Engineer: The surface this nanobody covers is mostly helical, with a few loop residues, on a RidA family protein from a Candidatus Bathyarchaeota archaeon.

Target: MRKRYYIRPGMEKYPFSSAVKAGDYIFVSGTAALEDEQGNKLTTVEEQTHEIMRQFRESLDQYGASMDDIVKVSVYIAEQDQWDDMNTVYRSYFGDNLPARVTCVAGLAISGFLVEMDCIAYKP

Starting nanobody: EVQLVESGGGVVQPGGSLRLSCAASGFTSGLDYAYWYRQAAGIERELIASIAGRDRTYYVDSVKGRFTISRDNSENTMYLQMNSLRAEDTGLYYCAAIDGAETKKGIVKLYWGQGTLVTVSS

This is the structural model for those sequences.
Amino acid sequence: MRKRYYIRPGMEKYPFSSAVKAGDYIFVSGTAALEDEQGNKLTTVEEQTHEIMRQFRESLDQYGASMDDIVKVSVYIAEQDQWDDMNTVYRSYFGDNLPARVTCVAGLAISGFLVEMDCIAYKP
Amino acid sequence: EVQLVESGGGVVQPGGSLRLSCAASGFTSGLDYAYWYRQAAGIERELIASIAGRDRTYYVDSVKGRFTISRDNSENTMYLQMNSLRAEDTGLYYCAAIDGAETKKGIVKLYWGQGTLVTVSS
């Protein structure tokens, strides 16, 4: 079984890959963001969810995969009352074949994170 | 019964403008969460703009500054103003929405229009 590692530019000093393909499965690390690519601050769960999805797309592109290849998502939100706003943005990025999902309210590691997600894709 | 109907597509020269409309009916809470998608030939349908409660907007980089999403809740209609159109903007444009009343129940069903064709050619 062959393993292929991807580290997003700027993440080289952290003790984890951005994604790893092992066989037919792609594992995308926990992703959360306080800024977009232009350095604009992301202060709402909607904005942070949009940026997470952009980064998922970027990581999957490294392996020739797309959002439609995602089969599992883990979602962690900082506060229960952000469920609706996270969920509506999340929904807009997937077609009719929705991934399996878990969603939990949890304390996130960095102040200001409102949402964090990881995912698994299947790309044979 | 929920329905979304797009209109305003057509043929336009590069640099031109079009305004797409999406008329909604059957939504309990109106157009609280509404979206425009674009599908070019041979490419997956992509989200290009969204508008959410309190008129928070999002745009992908390829359209930011050129396209503007808006809505008129009194008419249950949302719009996409497309300026400075380019050949790569050619495609089918779909509106979509989630009923805000359903999200409070944990339901995030995405309702779709049938699409309107935009062709940008000289």
């Amino acid at each position: 079984m062959r393993k292929r590692y991807y580290i997003r530019p700027g993440m080289e000093k952290y003790p984890f890959s951005s994604a790893v393909k092992a066989g037919d499965y792609i594992f995308v690390s926990g992703t959360a963001a306080l800024e977009d690519e232009q350095g604009n601050k992301l202060t709402t769960v909607e904005e942070q969810t949009h940026e997470i999805m952009r980064q998922f797309r970027e990581s999957l592109d490294q392996y020739g995969a797309s959002m439609d290849d995602i089969v599992k998502v883990s979602v962690y939100i900082a506060e229960q009352d952000q469920w609706d706003d996270m969920n509506t943005v999340y929904r807009s990025y997937f077609g009719d074949n929705l991934p399996a999902r878990v969603t939990c309210v949890a304390g996130l590691a960095i102040s200001g994170f409102l949402v964090e997600m990881d995912c698994i894709a299947y790309k044979p | 019964e929920v329905q979304l109907v797009e209109s305003g597509g057509g043929v336009v020269q590069p640099g031109g403008s079009l305004r797409l409309s999406c008329a909604a009916s059957g939504f309990t809470s109106g157009l609280d969460y509404a979206y425009w998608y674009r599908q070019a030939a041979g490419i997956e349908r992509e989200l290009i703009a969204s508008i959410a409660g309190r008129d928070r907007t999002y745009y992908v980089d390829s359209v930011k500054g050129r396209f503007t999403i808006s809505r008129d809740n009194s008419e249950n209609t949302m719009y996409l103003q497309m300026n400075s159109l380019r050949a790569e903007d050619t495609g089918l444009y779909y509106c979509a929405a989630i009923d805000g009343a359903e999200t409070k129940k944990g339901i995030v069903k995405l309702y779709w229009g049938q699409g309107t064709l935009v062709t940008v050619s000289s």

Analyst: All structures and outcomes here are computed, with the predicted interface judged rather than measured. Numbering runs sequentially along each chain, not by an antibody scheme. Each mutant is compared with the parent sequence, the best design so far.

Engineer: Does Y58R/L110Y push affinity up or down?

Analyst: Down, in the prediction. These substitutions put a positive charge in CDR2 and an aromatic ring in CDR3. Neither the start nor the mutant docks convincingly, so contacts offer no explanation.

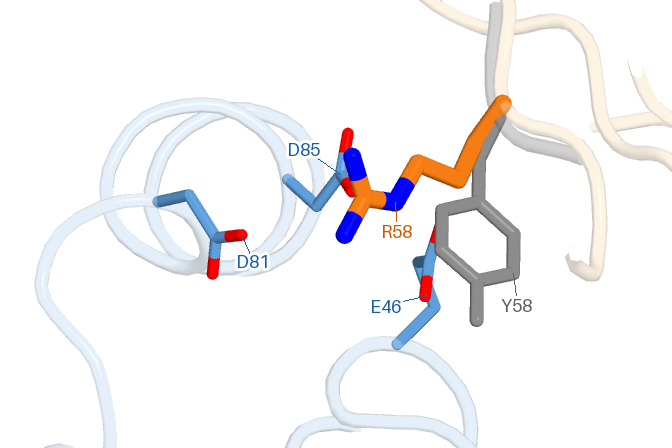
Y58R near target Glu46, Asp81 and Asp85 (blue), with the old binder overlaid on the new pose, old side chain gray and new orange. These views use one predicted model apiece and draw its polar contacts as dashes; the text follows the consensus of the predictions, so the two can differ.

Engineer: Does Y58Q/V108D bind more tightly or more loosely?

Analyst: More loosely, as modelled. Binder position 58 loses its ring and position 108 becomes acidic. Placement remains too uncertain to show a cause, and the start stays the parent sequence.

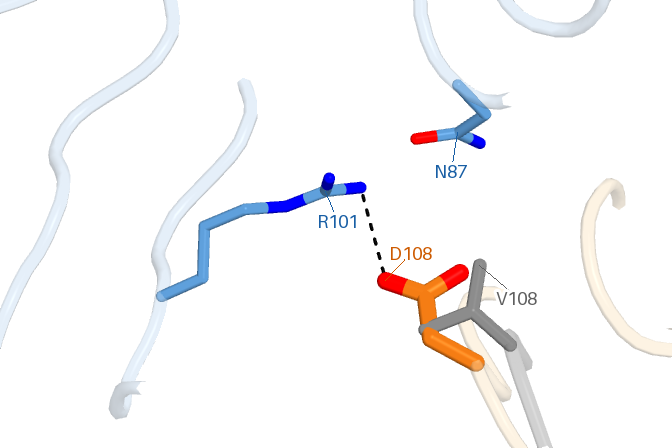
V108D near target Asn87 and Arg101, with the old binder overlaid on the new pose.

Engineer: Does V108Y favour binding or disfavour it?

Analyst: It greatly favours predicted binding and is carried forward. The binder now has a well-defined pose. Its Tyr108, in CDR3, hydrogen-bonds to target Trp83, Asp84 and Asn87, lies against Asn87, Thr88 and Arg91, and makes a backbone hydrogen bond with Arg91. Tyrosine probably suits this helix by combining a broad ring with a polar tip, both missing from valine.

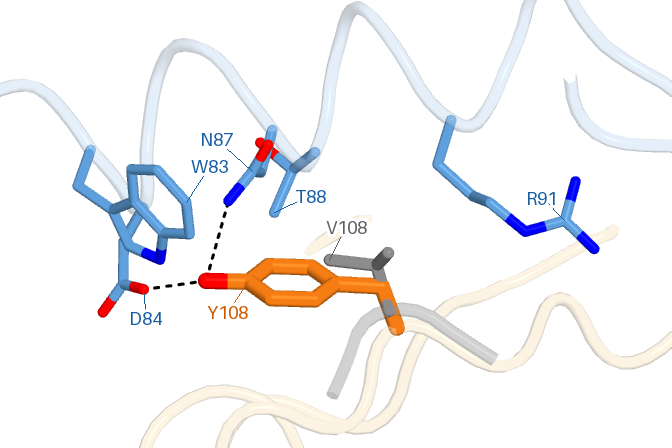
V108Y with target Trp83, Asp84, Asn87, Thr88 and Arg91.

Engineer: What happens to affinity with Y58H?

Analyst: Predicted affinity holds about steady, so the binder keeps Tyr58. Either side chain rests against target His50, suggesting that a smaller aromatic ring can do the same job.

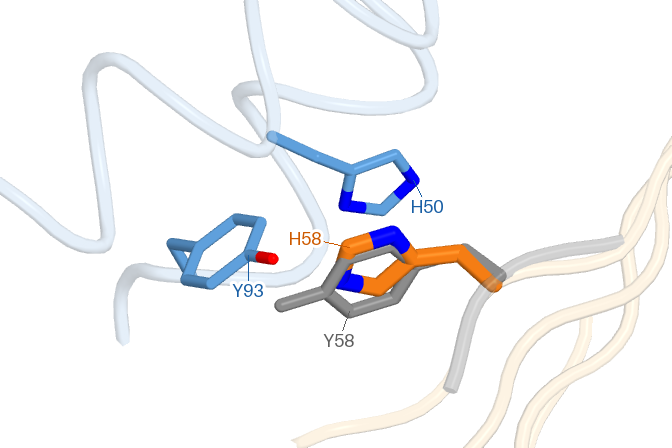
Y58H beside target His50 and Tyr93.

Engineer: Does Y108G/L110F leave binding unchanged?

Analyst: No, computed binding drops sharply, and the pose becomes unreliable. Glycine removes binder Tyr108's ring and hydroxyl, while phenylalanine replaces the leucine lying against target Arg91. Losing tyrosine is a plausible cause, but this pair cannot separate the effects.

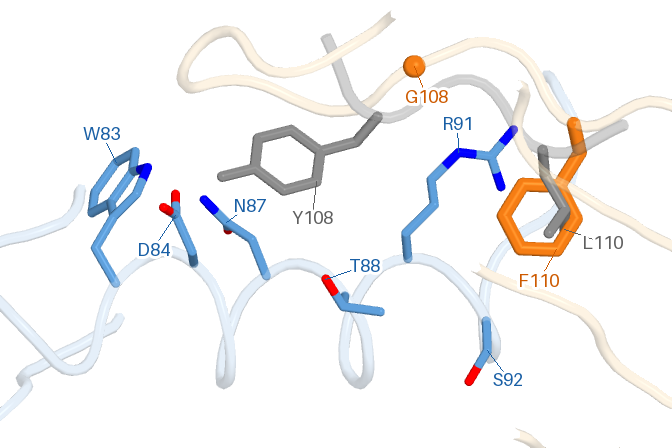
Y108G/L110F with target Trp83, Asp84, Asn87 and Arg91.

Engineer: Does Y58Q make this a weaker binder?

Analyst: Yes, it is predicted to be weaker. Glutamine still meets target His50, but binder Arg56 loses its packing against target Glu46. A flexible amide may support this part of CDR2 less well than a tyrosine or histidine ring.

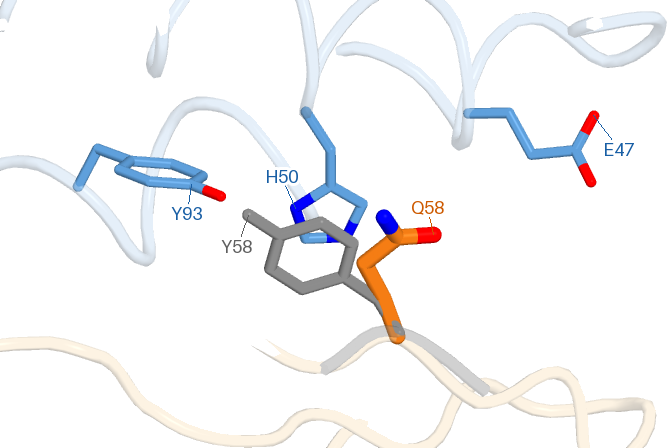
Y58Q near target Glu47, His50 and Tyr93.

Engineer: Which way does S50K move affinity?

Analyst: Far down, by prediction. Binder Ser50, in CDR2, only grazes target His50, and with lysine there is no dependable pose. The long, charged side chain may simply lack room.

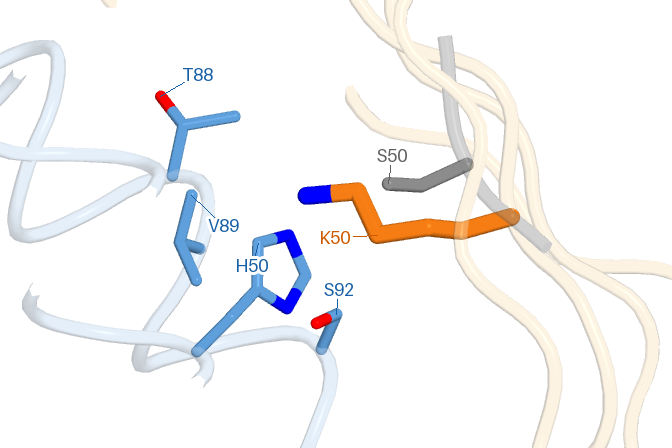
S50K with target His50, Thr88, Val89 and Ser92.

Engineer: Is Y58G/Y108S tighter or looser than the parent sequence?

Analyst: Much looser in the model, with no settled placement. The binder gives up the ring against target His50 and the ring against Asn87, Thr88 and Arg91. Glycine and serine are presumably too small to replace that packing.

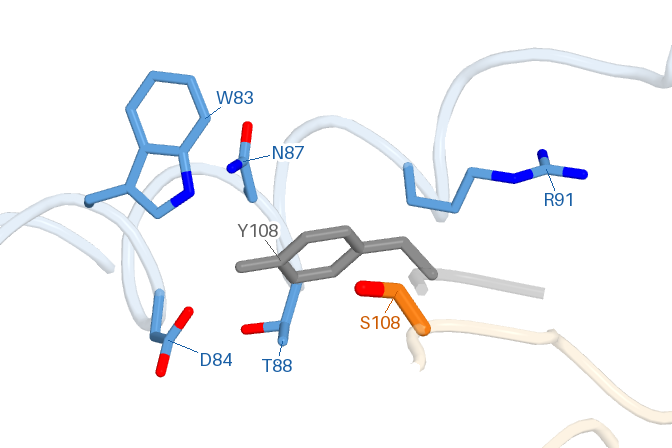
Y108S near target Trp83, Asp84, Asn87 and Arg91, with the mutant overlaid on the earlier design's pose.

Engineer: Does A52H/G53R help binding or hinder it?

Analyst: It helps predicted binding, and both substitutions join V108Y in the parent sequence. Neither CDR2 position has a consistent target contact beforehand. Now binder His52 nestles against target Glu46, Thr88 and Val89 and hydrogen-bonds to Thr88, while binder Arg53 forms a salt bridge with target Asp85. Binder Arg56 stops packing against target Glu46. Added reach and charge pairing probably outweigh that loss, though neither substitution can take the credit alone.

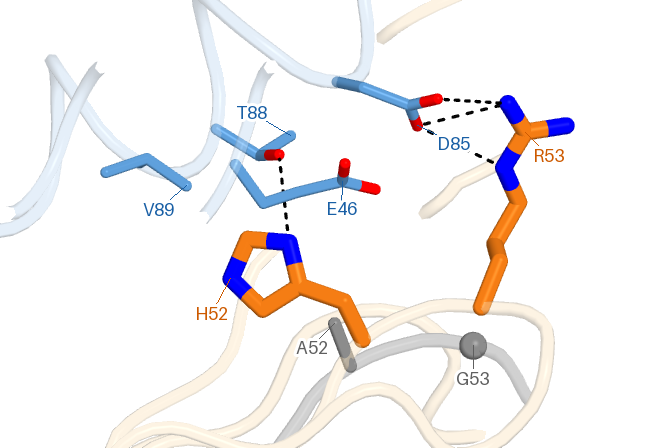
A52H/G53R with target Glu46, Asp85, Thr88 and Val89.

Engineer: What does H52K/Y58Q do to affinity?

Analyst: Modelled affinity falls steeply, and the docking becomes uncertain. The binder loses the rings facing target Thr88 and His50. Y58Q is unfavourable alone in an earlier parent sequence, so lysine cannot be assigned all the blame.

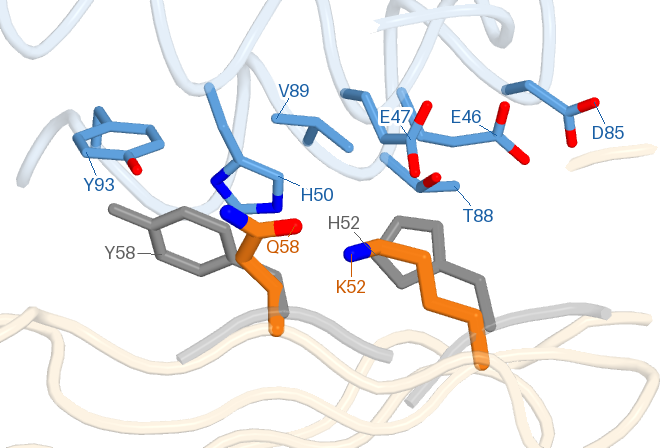
H52K/Y58Q near target Glu46, His50, Thr88 and Val89.

Engineer: Does binding stay the same with I98Q?

Analyst: No, it is expected to go down. Binder Ile98, in CDR3, sits against target Thr88 and Arg91; glutamine trades that for a hydrogen bond to the Thr88 backbone. Binder His52 also leaves target Thr88 and Val89 and hydrogen-bonds to His50. Other gains, including a hydrogen bond from binder Tyr33 to target Asp85, apparently do not repay the lost packing.

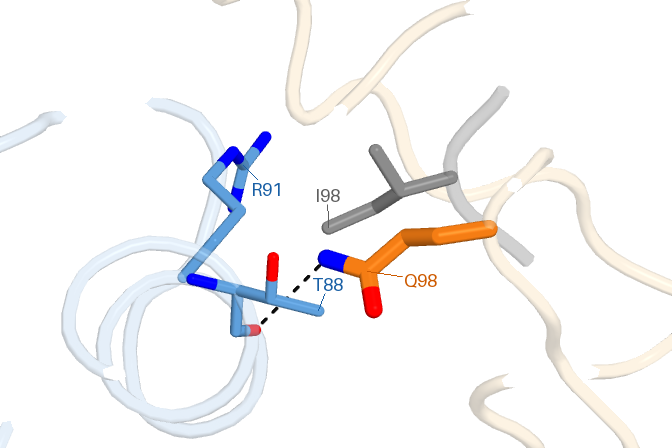
I98Q beside target Thr88 and Arg91.

Engineer: Does Y108N weaken binding?

Analyst: Yes, severely in the prediction, leaving no trustworthy pose. This mutant isolates binder Tyr108. Asparagine can form hydrogen bonds, but probably cannot reach target Trp83 and Asp84 while also covering Thr88 and Arg91.

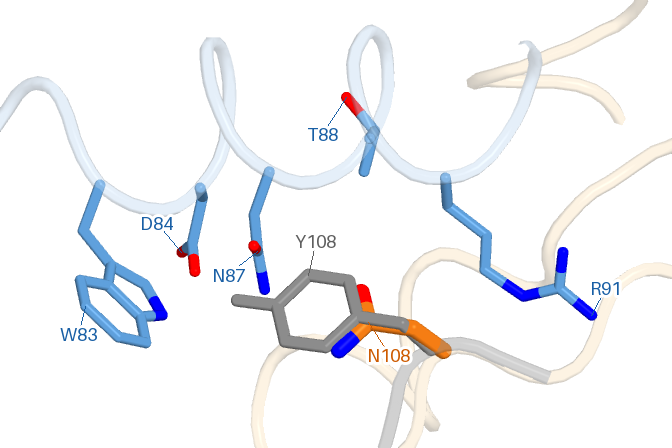
Y108N with target Trp83, Asp84, Asn87, Thr88 and Arg91.

Engineer: Does H52L/Y58T send affinity up or down?

Analyst: A long way down, as computed. Binder Leu52 keeps histidine's contact with target Glu46 but not those with Thr88 and Val89. Binder Thr58 still touches target His50 and adds a hydrogen bond to it. Elsewhere, binder Tyr33 gains a hydrogen bond to target Asp85, while framework Tyr37 loses its packing against target Ser92. Together, the substitutions seem to sacrifice a fit that new hydrogen bonds cannot replace.

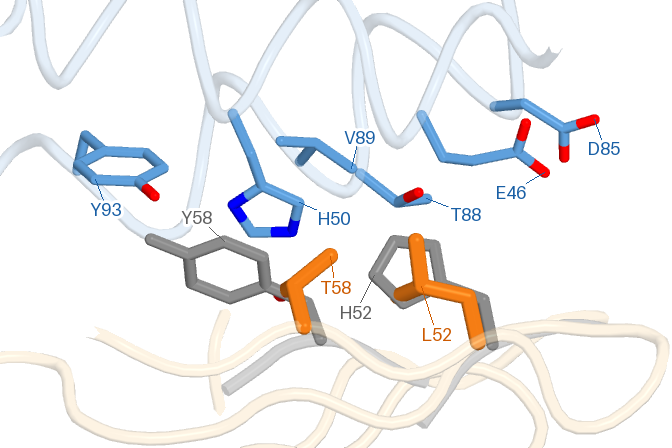
H52L/Y58T near target Glu46, His50, Thr88 and Val89.

Engineer: Is T103V favourable or unfavourable for binding?

Analyst: Favourable, by prediction, and it enters the parent sequence. Binder Thr103, in CDR3, hydrogen-bonds to target Asp84, whereas the similarly sized valine packs against it. Binder His52 also loses its hydrogen bond to target Thr88, so the contacts do not readily explain the gain. Perhaps stripping water from threonine's hydroxyl costs more than its bond returns.

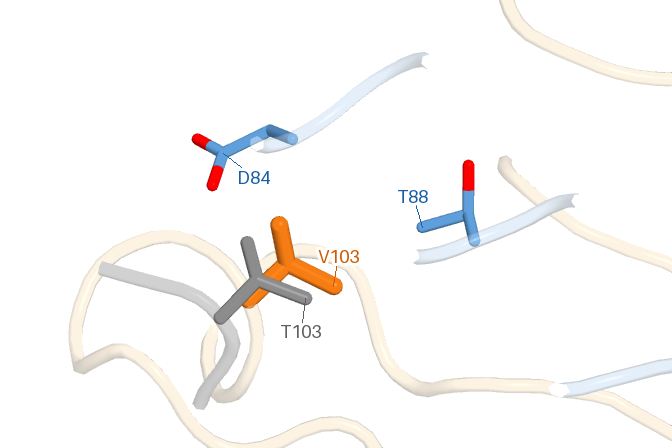
T103V beside target Asp84 and Thr88.

Engineer: How does affinity respond to L110S?

Analyst: Predicted affinity falls. Binder Leu110 lies against target Arg91, which serine hardly reaches. Arginine has a hydrocarbon stretch below its charged tip, and leucine may be covering it.

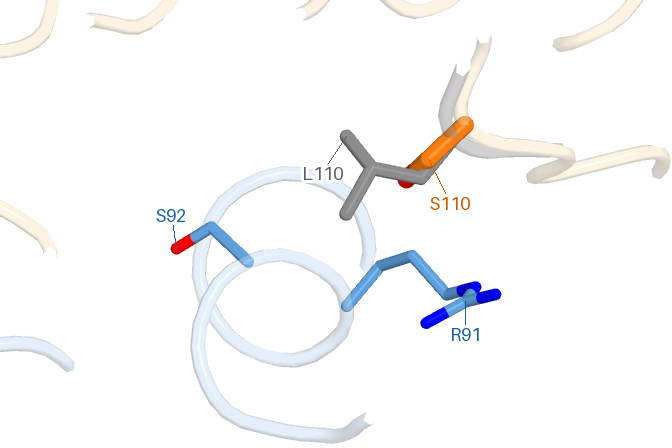
L110S beside target Arg91 and Ser92.

Engineer: Is binding unchanged by R56Y/Y58L?

Analyst: No, modelled binding goes down. Binder Arg56 touches target Thr44 and forms a salt bridge with Glu46. Tyrosine packs against both and Glu47, hydrogen-bonding to Thr44 and Glu47, but carries no charge. Binder Leu58 extends its contacts beyond target His50 to Glu46, Glu47 and Val89. Despite further gains elsewhere, binder Ser50 loses a hydrogen bond to target His50, and binder Ile98 leaves target Thr88. The missing salt bridge may matter, but this pair does not isolate it.

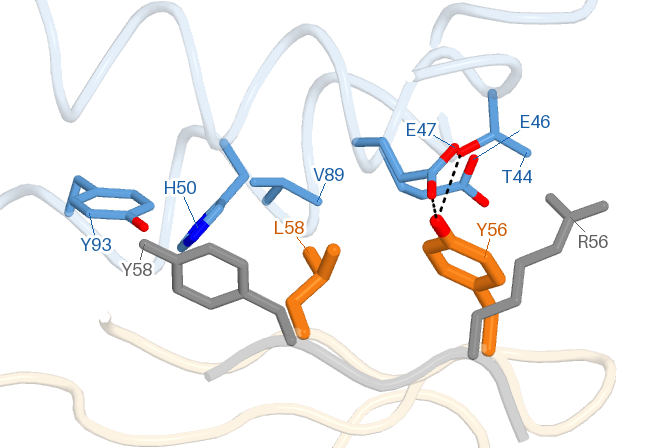
R56Y/Y58L with target Thr44, Glu46, Glu47, His50 and Val89.

Engineer: Which design ranks highest overall?

Analyst: The A52H/G53R/T103V/V108Y mutant, which ranks far above the start and has a confidently predicted interface.

Its sequence: EVQLVESGGGVVQPGGSLRLSCAASGFTSGLDYAYWYRQAAGIERELIASIHRRDRTYYVDSVKGRFTISRDNSENTMYLQMNSLRAEDTGLYYCAAIDGAEVKKGIYKLYWGQGTLVTVSS

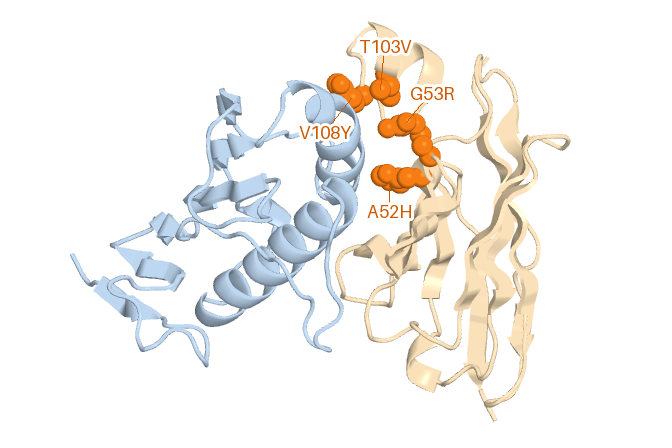
The whole final complex, with the target pale blue, the binder pale orange and side chains differing from the start as orange spheres.

Engineer: What does this target want from a binder?

Analyst: Above all, the predictions favour tyrosine at binder position 108, packing and hydrogen-bonding along the target helix from Trp83 to Arg91. Around it they favour aliphatic side chains: binder Ile98 against target Thr88 and Arg91, binder Val103 against target Asp84, and binder Leu110 against target Arg91.

In CDR2, they favour His52 and Arg53 as a pair, covering target Thr88 and Val89 and matching the charge of Asp85. Binder position 58 appears to prefer an aromatic ring against target His50. The best design also keeps its small Ser50, and its Arg56 opposite target Glu46.

They argue against shrinking binder Tyr108 or Leu110, placing lysine at position 50, or trading close packing for extra hydrogen bonds. On this surface, more contacts do not by themselves mean stronger predicted binding.